Client: The target is the regulatory protein ArsR from Bacteria candidate phyla.

Target sequence: MKKDYELLNKLKALSDGTRLEIVALLIEKKMCVCELSKILNMSQPRVSRHLKILTDSGILDYEKTAQKVFYSVKRKDPLNEKFFKIIKGERREKRKNKNSICLC

Starting binder: MDDFEKRLIEKFKGVFQGDLDEQTARILAKLFAEAFKEMPVEEFDEFLEEYAEEKYEEFGISEEERESIEELIEEIKEILRELQ

Computed backbone of the complex, before any changes:
């Protein structure tokens, strides 16, 4: 019952091409909105909307520092790890050629 | 499960109107297949309806696009029911 709601919420959050790309990037390292905006060529408000959906589902965590919010995938979740394995396995070739660094 | 994964991949490509690359479609199909191992297909009916509503809002939908998404969701439901 609770497990079913958690599973469906995560699946809904991951069932979007842009959100899958965001998760694939964050599997590799934590990032702020400005980094993701540059990599995705997408406005920061649009990226933030996707990040909220992913965070509300329990796929992502975030850490606030003074002026920045850094997002990362939530690792201590067995269901997440199953999904991350699938995402990482299918997107590995695309990710190894990306080198993005944000000093924001 | 390979045959069902292939059918799901084709359906997800249809949802995104050919904009979804093959790799992303495979990811979605595998996520759905993994979720199916955890629950009966009847519980997916509500999820698929909510998923369709989210896509309606995200795309700013014309009537033609709405009909295409509805057809695709029904086809995905049919595929998932065949697994059970």

Consultant: All the structures and binding effects discussed here are computed predictions, not measurements.

Client: How does the binder fare with K30F, E43Q and Y51E?

Consultant: This variant ranks lower than the starting design, which remains the baseline. Binder Lys30 originally lies against target Ile86 and forms a salt bridge with Glu90, which phenylalanine cannot do. Binder Tyr51 touches target Ser15, and binder Glu43 sits near the like charge of target Asp4. No reliable pose emerges, so it is only an inference that the losses outweigh any relief of repulsion.

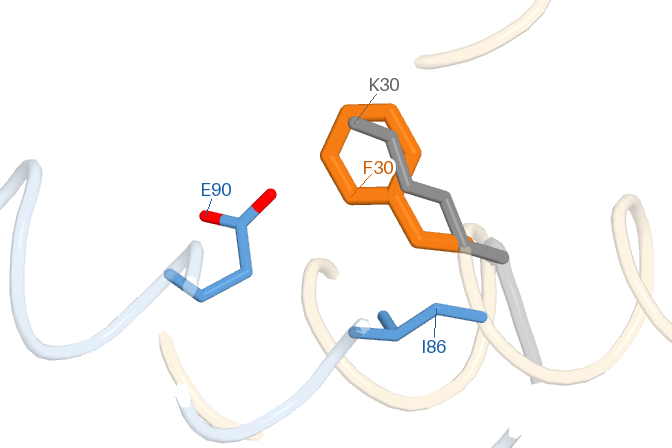
K30F beside target Ile86 and Glu90, with the old side chain gray, the new one orange and target residues blue. Only one of the repeated predictions is pictured each time, with dashes for its possible hydrogen bonds; the description keeps to bonds found in a majority of the models.

Client: What about R26A, E34Q and Y51L?

Consultant: Together they are predicted to be neutral, so the baseline stays. Binder Arg26 and Glu34 give up salt bridges to target Glu90 and Lys82, respectively. The new Gln34 rests on target Ile86, and Leu51 keeps the contact with target Ser15. Neither bridge appears essential in this combination.

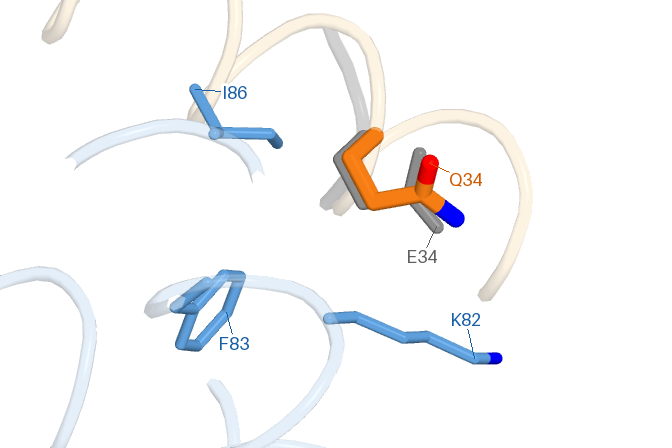
E34Q with target Lys82, Phe83 and Ile86.

Client: And L31D, F32V and E38D?

Consultant: The calculation strongly disfavors them. In the baseline, binder Leu31 nestles among target Leu14, Phe83 and Ile86, binder Phe32 covers target Leu11, and binder Glu38 pairs with target Lys82. The variant cannot be placed with confidence. Burying a charged aspartate among nonpolar side chains is a plausible cost, though the other replacements may contribute.

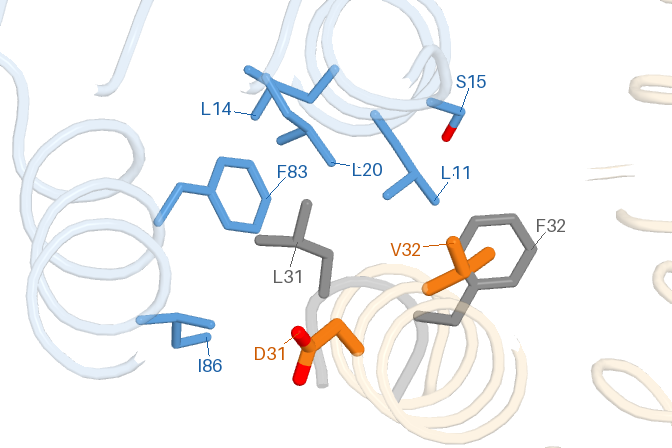
L31D and F32V laid onto the baseline pose, with target Leu11, Leu14, Phe83 and Ile86.

Client: What happens with F32L, E34N and F47L?

Consultant: That set ranks lower. Both binder phenylalanines contact target Leu11, with Phe47 also reaching target Leu8 and Lys12. The new contacts are uncertain, but leucines may be too small to cover this surface. Asparagine also cannot preserve the salt bridge to target Lys82.

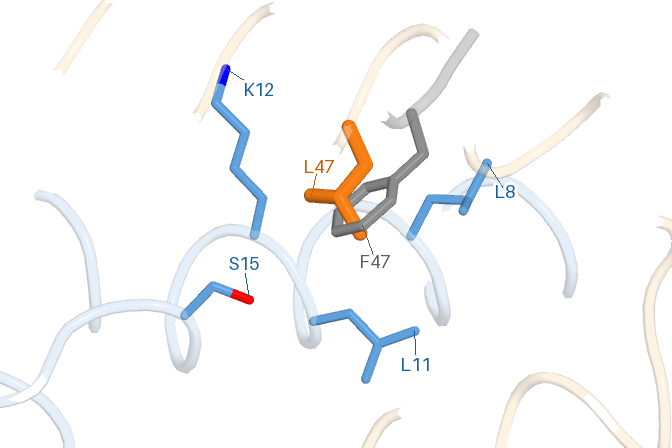
F47L near target Leu8, Leu11, Lys12 and Ser15.

Client: How do E38K, F47N and Y51W compare?

Consultant: They are predicted to be deleterious, and yield no dependable pose. E38K puts a positive charge where the binder pairs with target Lys82, while F47N removes the ring covering target Leu8 and Leu11. Either could hurt, as could the bulkier tryptophan near target Ser15.

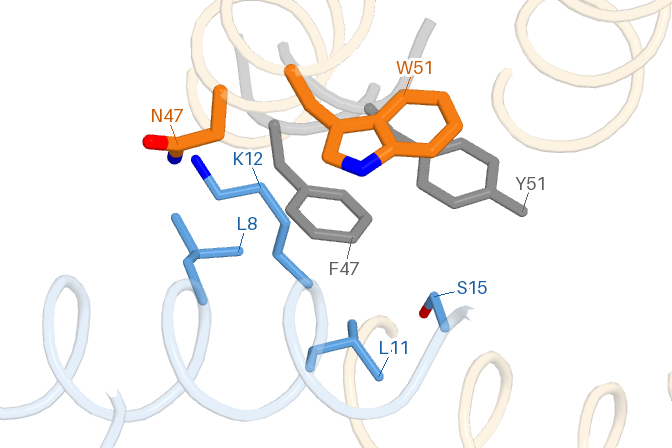
F47N and Y51W laid onto the baseline pose, with target Leu8, Leu11, Lys12 and Ser15.

Client: What do L20M, F59Q and S62T do?

Consultant: This variant ranks higher and becomes the baseline, carrying all three replacements forward. Binder Leu20, in a loop, only grazes target Gly17, and its replacement makes no lasting contact. Binder positions 59 and 62 have no stable target partner before or after. The contacts do not explain the gain.

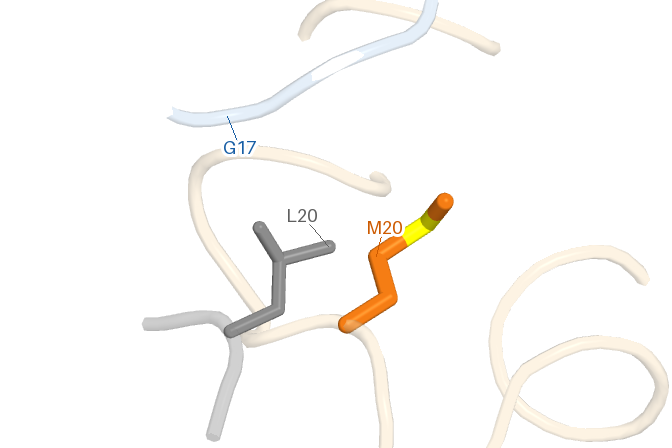
The binder's L20M beside target Gly17.

Client: From there, what about K30Q, E54Q and K55L?

Consultant: The ranking is essentially unchanged, and they are not kept. Binder Gln30 still lies against target Ile86 and Glu90, with a hydrogen bond replacing the salt bridge, so a neutral polar group may suffice. Binder Gln54 picks up target Lys12, while binder position 55 has no persistent contact as either lysine or leucine.

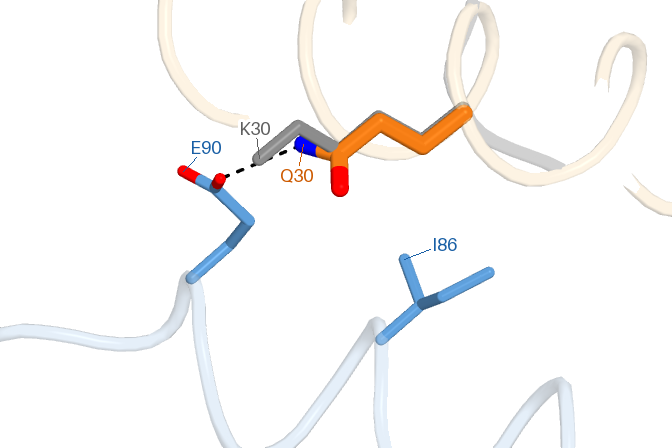
K30Q with target Ile86 and Glu90.

Client: And L28W, K30R and F47L?

Consultant: These are disfavored by the calculation. Arginine retains the charge facing target Glu90, but tryptophan adds bulk where binder Leu28 meets target Ser15, and F47L again takes the ring away from target Leu11 and Lys12. Without a trustworthy pose, crowding and lost coverage are only possibilities.

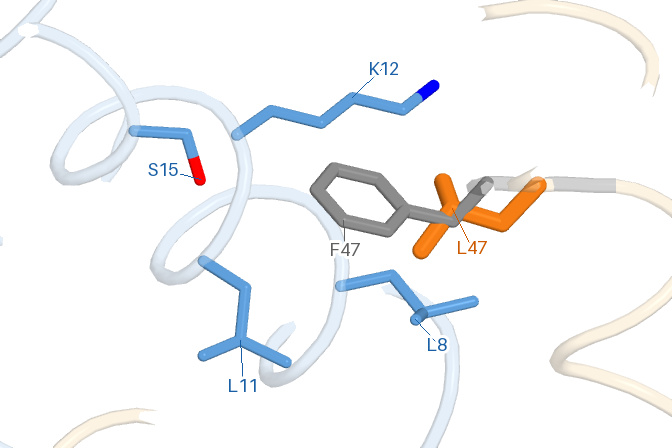
F47L laid onto the baseline pose, with target Leu8, Leu11, Lys12 and Ser15.

Client: Where does a variant with L28V, A35I and E38D land?

Consultant: About level with the baseline, which stands. Binder Val28 keeps touching target Ser15, and binder Asp38 preserves the salt bridge to target Lys82 despite its shorter reach. Isoleucine at binder position 35 retains target Leu7 and trades Leu11 for Phe83. These positions seem to tolerate modest changes in size.

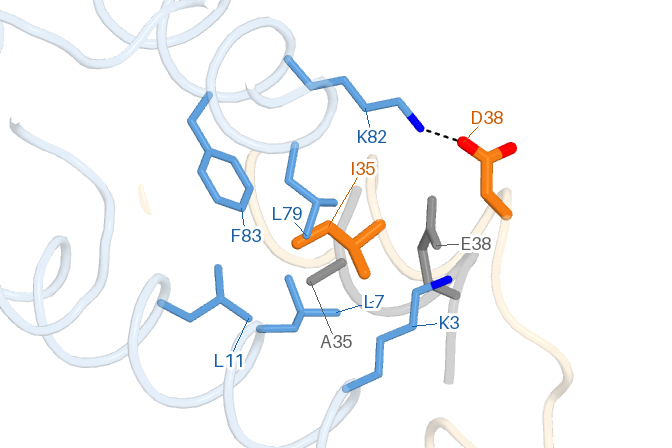
A35I and E38D with target Leu7, Leu11, Lys82 and Phe83.

Client: What is the prediction for L31F, E43F and F47A?

Consultant: They rank lower. Binder Phe31 keeps the leucine's partners and adds target Leu20 and Ile87, while binder Phe43 meets target Asp4 without charge repulsion. However, binder Ala47 touches target Leu8 in place of Leu11 and Lys12. Losing that ring may outweigh the additions, or Phe31 may fit poorly despite reaching farther.

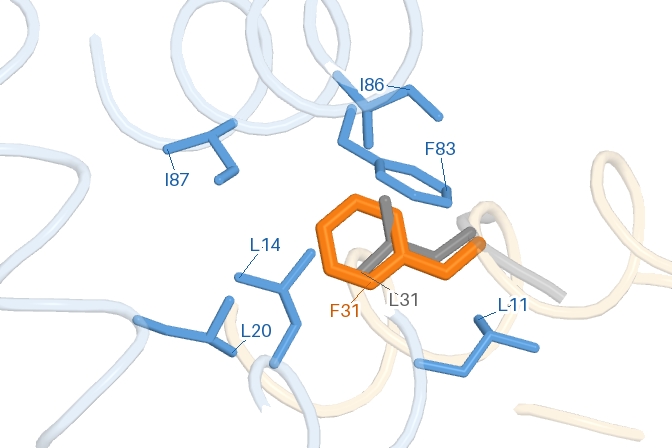
L31F among target Leu14, Leu20, Phe83, Ile86 and Ile87.

Client: How about Q23Y, L31M and F47K?

Consultant: The combination is predicted to be deleterious. Binder Tyr23 exchanges a hydrogen bond to the target's Glu90 backbone for packing against Glu90 and Arg91, and binder Met31 keeps the leucine's partners. Binder Lys47 leaves target Leu11 and Lys12 for a salt bridge with Asp4. The pose shifts, and binder Glu38 loses its bridge to target Lys82. The new charge pair may be a poor substitute for aromatic packing.

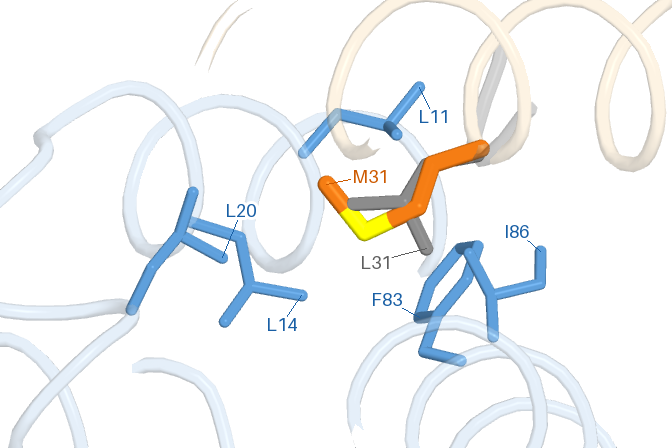
L31M with target Leu11, Leu14, Leu20, Phe83 and Ile86.

Client: What comes of T24Q, K30Y and L31Q?

Consultant: This variant ranks far lower, and its placement is unresolved. Binder Thr24 only brushes target Gly17 and Leu20 in the baseline. K30Y removes the charge paired with target Glu90, and L31Q brings a polar amide to target Leu14, Phe83 and Ile86. Their side chains offer it no hydrogen bonds, which probably contributes.

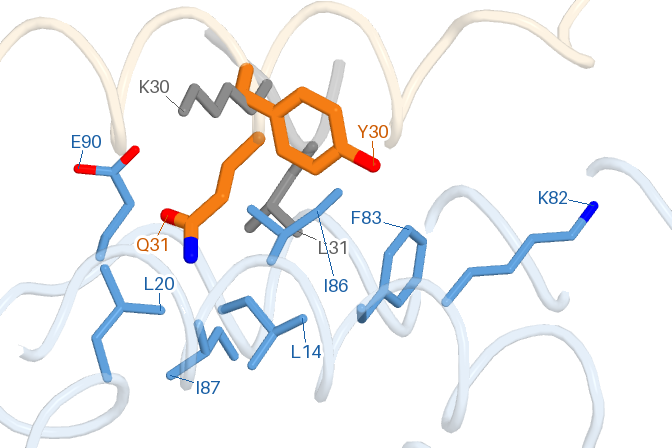
L31Q and K30Y laid onto the baseline pose, with target Leu14, Phe83, Ile86 and Glu90.

Client: And L31R, F47V and Y51H?

Consultant: They are heavily disfavored by the calculation, with no convincing pose. Arginine would bring a charge into the nonpolar patch that binder Leu31 occupies, and valine offers target Leu11 less surface than binder Phe47 does. Binder Tyr51 only skims target Ser15 in this baseline, so the histidine's role is harder to judge.

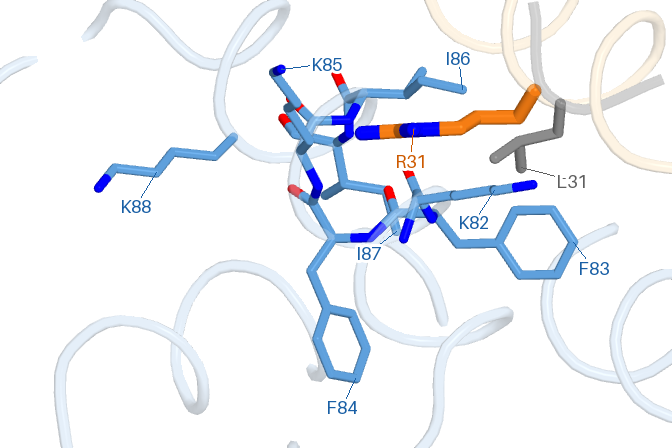
L31R laid onto the baseline pose, with target Phe83, Ile86, Ile87 and their neighbors.

Client: What about Q23E, I27V and E43N?

Consultant: The predicted effect is neutral, and none is carried forward. Binder Glu23 touches target Lys94 instead of hydrogen bonding to the Glu90 backbone. The smaller binder Val27 still reaches target Leu20 and Glu90. Binder Asn43 replaces a like-charge encounter with target Asp4 with a hydrogen bond, but the set gains nothing overall.

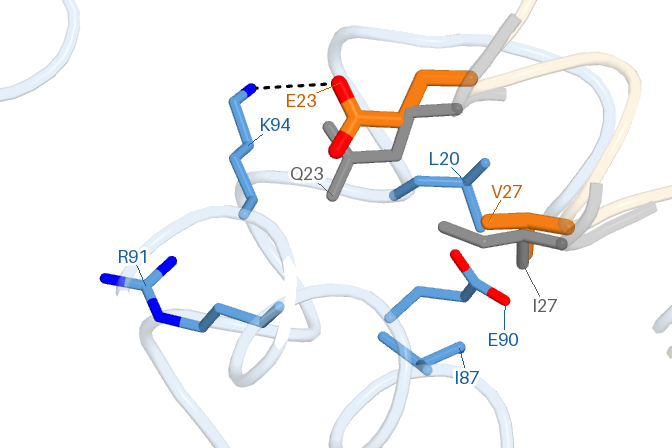
I27V and Q23E with target Leu20, Glu90, Arg91 and Lys94.

Client: How do L28M, A35V and E38Q fare?

Consultant: They rank about the same, leaving the baseline in place. Binder Met28 extends from target Ser15 to Leu20, and binder Val35 keeps target Leu11 while swapping Leu7 for Phe83. Binder Gln38 loses the salt bridge to target Lys82. Added packing might offset that loss, or each change may matter little.

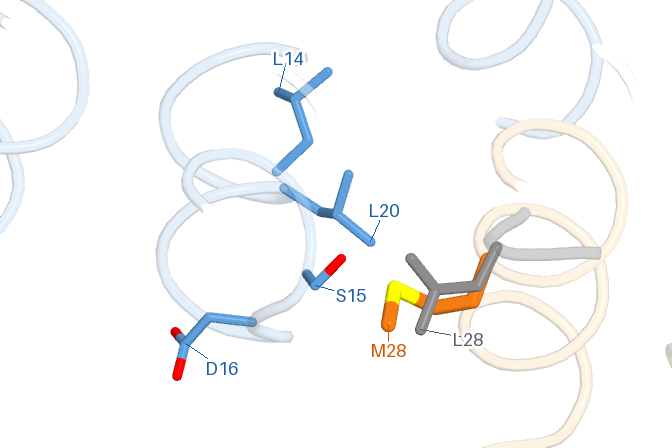
L28M with target Leu14, Ser15, Asp16 and Leu20.

Client: What happens with L31S, F32L and F47I?

Consultant: They are predicted to be severely deleterious. Small, polar serine is unlikely to fill the space binder Leu31 occupies beside target Leu14, Phe83 and Ile86, and the other replacements remove both phenylalanine rings from target Leu11. The new arrangement is uncertain, but thinning so much nonpolar surface is a likely cause.

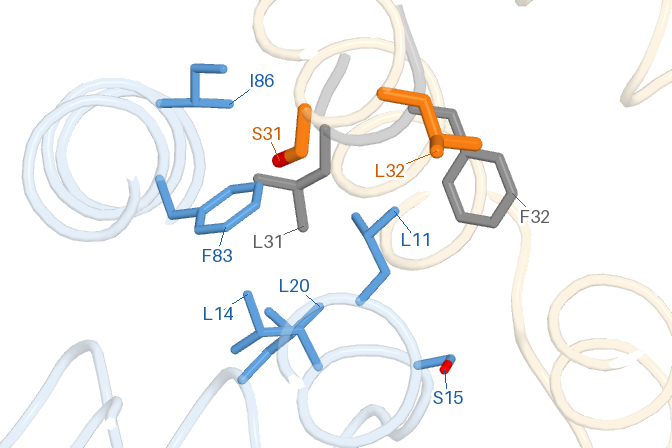
L31S and F32L with target Leu11, Leu14, Phe83 and Ile86.

Client: And L31M, E50G and K55L?

Consultant: This variant is strongly favored by the calculation, and all three replacements enter the baseline. Binder Met31 holds target Leu14, Phe83 and Ile86 and adds Leu11, perhaps because its flexible, nonpolar chain adapts to the patch. Binder Gly50 gives up a salt bridge to target Lys12 and just grazes Leu8, while binder Leu55 has no lasting contact. Binder Phe47 gains target Leu7 as binder Met39 loses it.

No single replacement can take the credit. L31M also appears in the lower-ranking variant with Q23Y and F47K, and K55L in a neutral one.

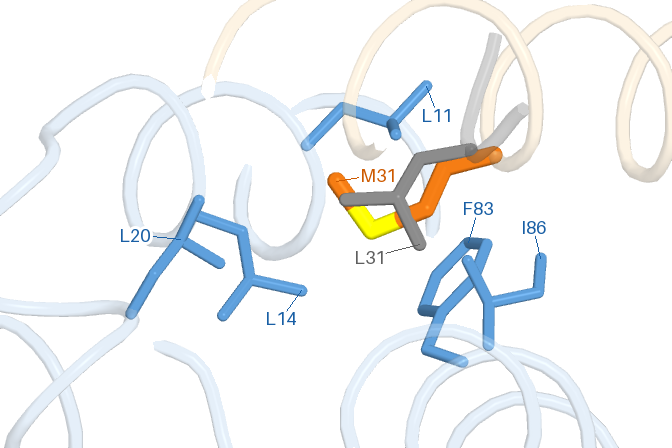
L31M among target Leu11, Leu14, Leu20, Phe83 and Ile86.

Client: What do Q23Y, E54Q and I76V do?

Consultant: They rank much lower and are dropped. Binder Tyr23 lies against target Glu90, Arg91 and Lys94 but loses the glutamine's hydrogen bond to the backbone. Binder Gln54 hydrogen bonds to target Lys12 where Glu54 now forms a salt bridge. E54Q appears in an earlier neutral variant, so this charge may matter more once binder Glu50 is gone. Binder position 76 has no stable target contact either way, though valine could alter the binder's own packing.

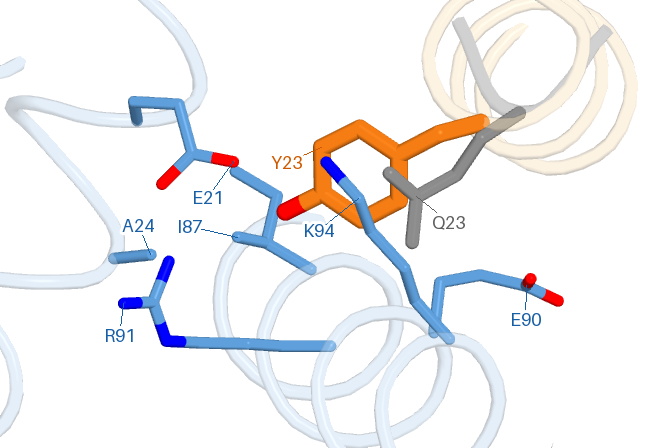
Q23Y with target Ile87, Glu90, Arg91 and Lys94.

Client: Which design ranks highest overall?

Consultant: The one carrying L20M, L31M, E50G, K55L, F59Q and S62T. It ranks far above the start, and its interface is confidently predicted.

Final sequence: MDDFEKRLIEKFKGVFQGDMDEQTARILAKMFAEAFKEMPVEEFDEFLEGYAEELYEEQGITEEERESIEELIEEIKEILRELQ

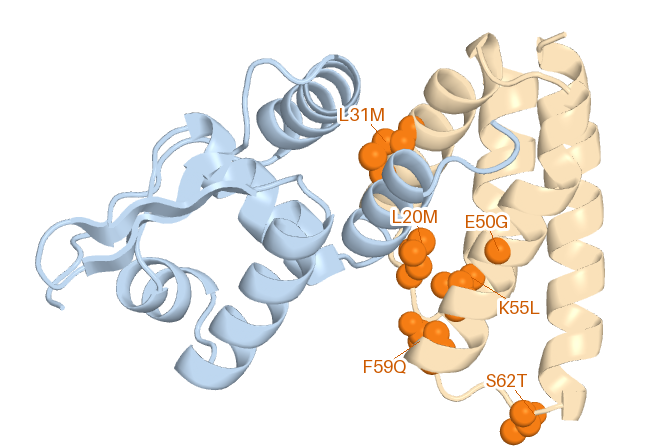
The whole final complex, with the target pale blue, the binder pale orange and side chains that differ from the start as orange spheres.

Client: What does this target want from a binder?

Consultant: The predictions favor a nonpolar center built from the binder's second and third helices. Binder position 31 suits methionine or leucine against target Leu14, Phe83 and Ile86. Binder Phe32 and Phe47 cover target Leu11, with Phe47 extending to target Leu7 and Leu8. In the final model, binder Tyr51 joins that packing and hydrogen bonds to target Ser15, while binder Ile27 rests on target Leu20.

Around this center, the favored design offers polar partners: binder Gln23, Arg26 and Lys30 for target Glu90, binder Glu38 for target Lys82, and binder Glu54 for target Lys12. Several of these contacts can change in neutral variants, and binder positions 27, 28 and 35 appear to accept other moderately sized nonpolar side chains.

The predictions argue against charged or polar residues at binder position 31, and against giving up Phe32 or Phe47. Every variant doing so ranks lower, as do both with Tyr23, although always alongside other replacements. Extra contacts alone do not ensure a higher rank, so the calculations favor preserving the nonpolar center while adjusting its surroundings.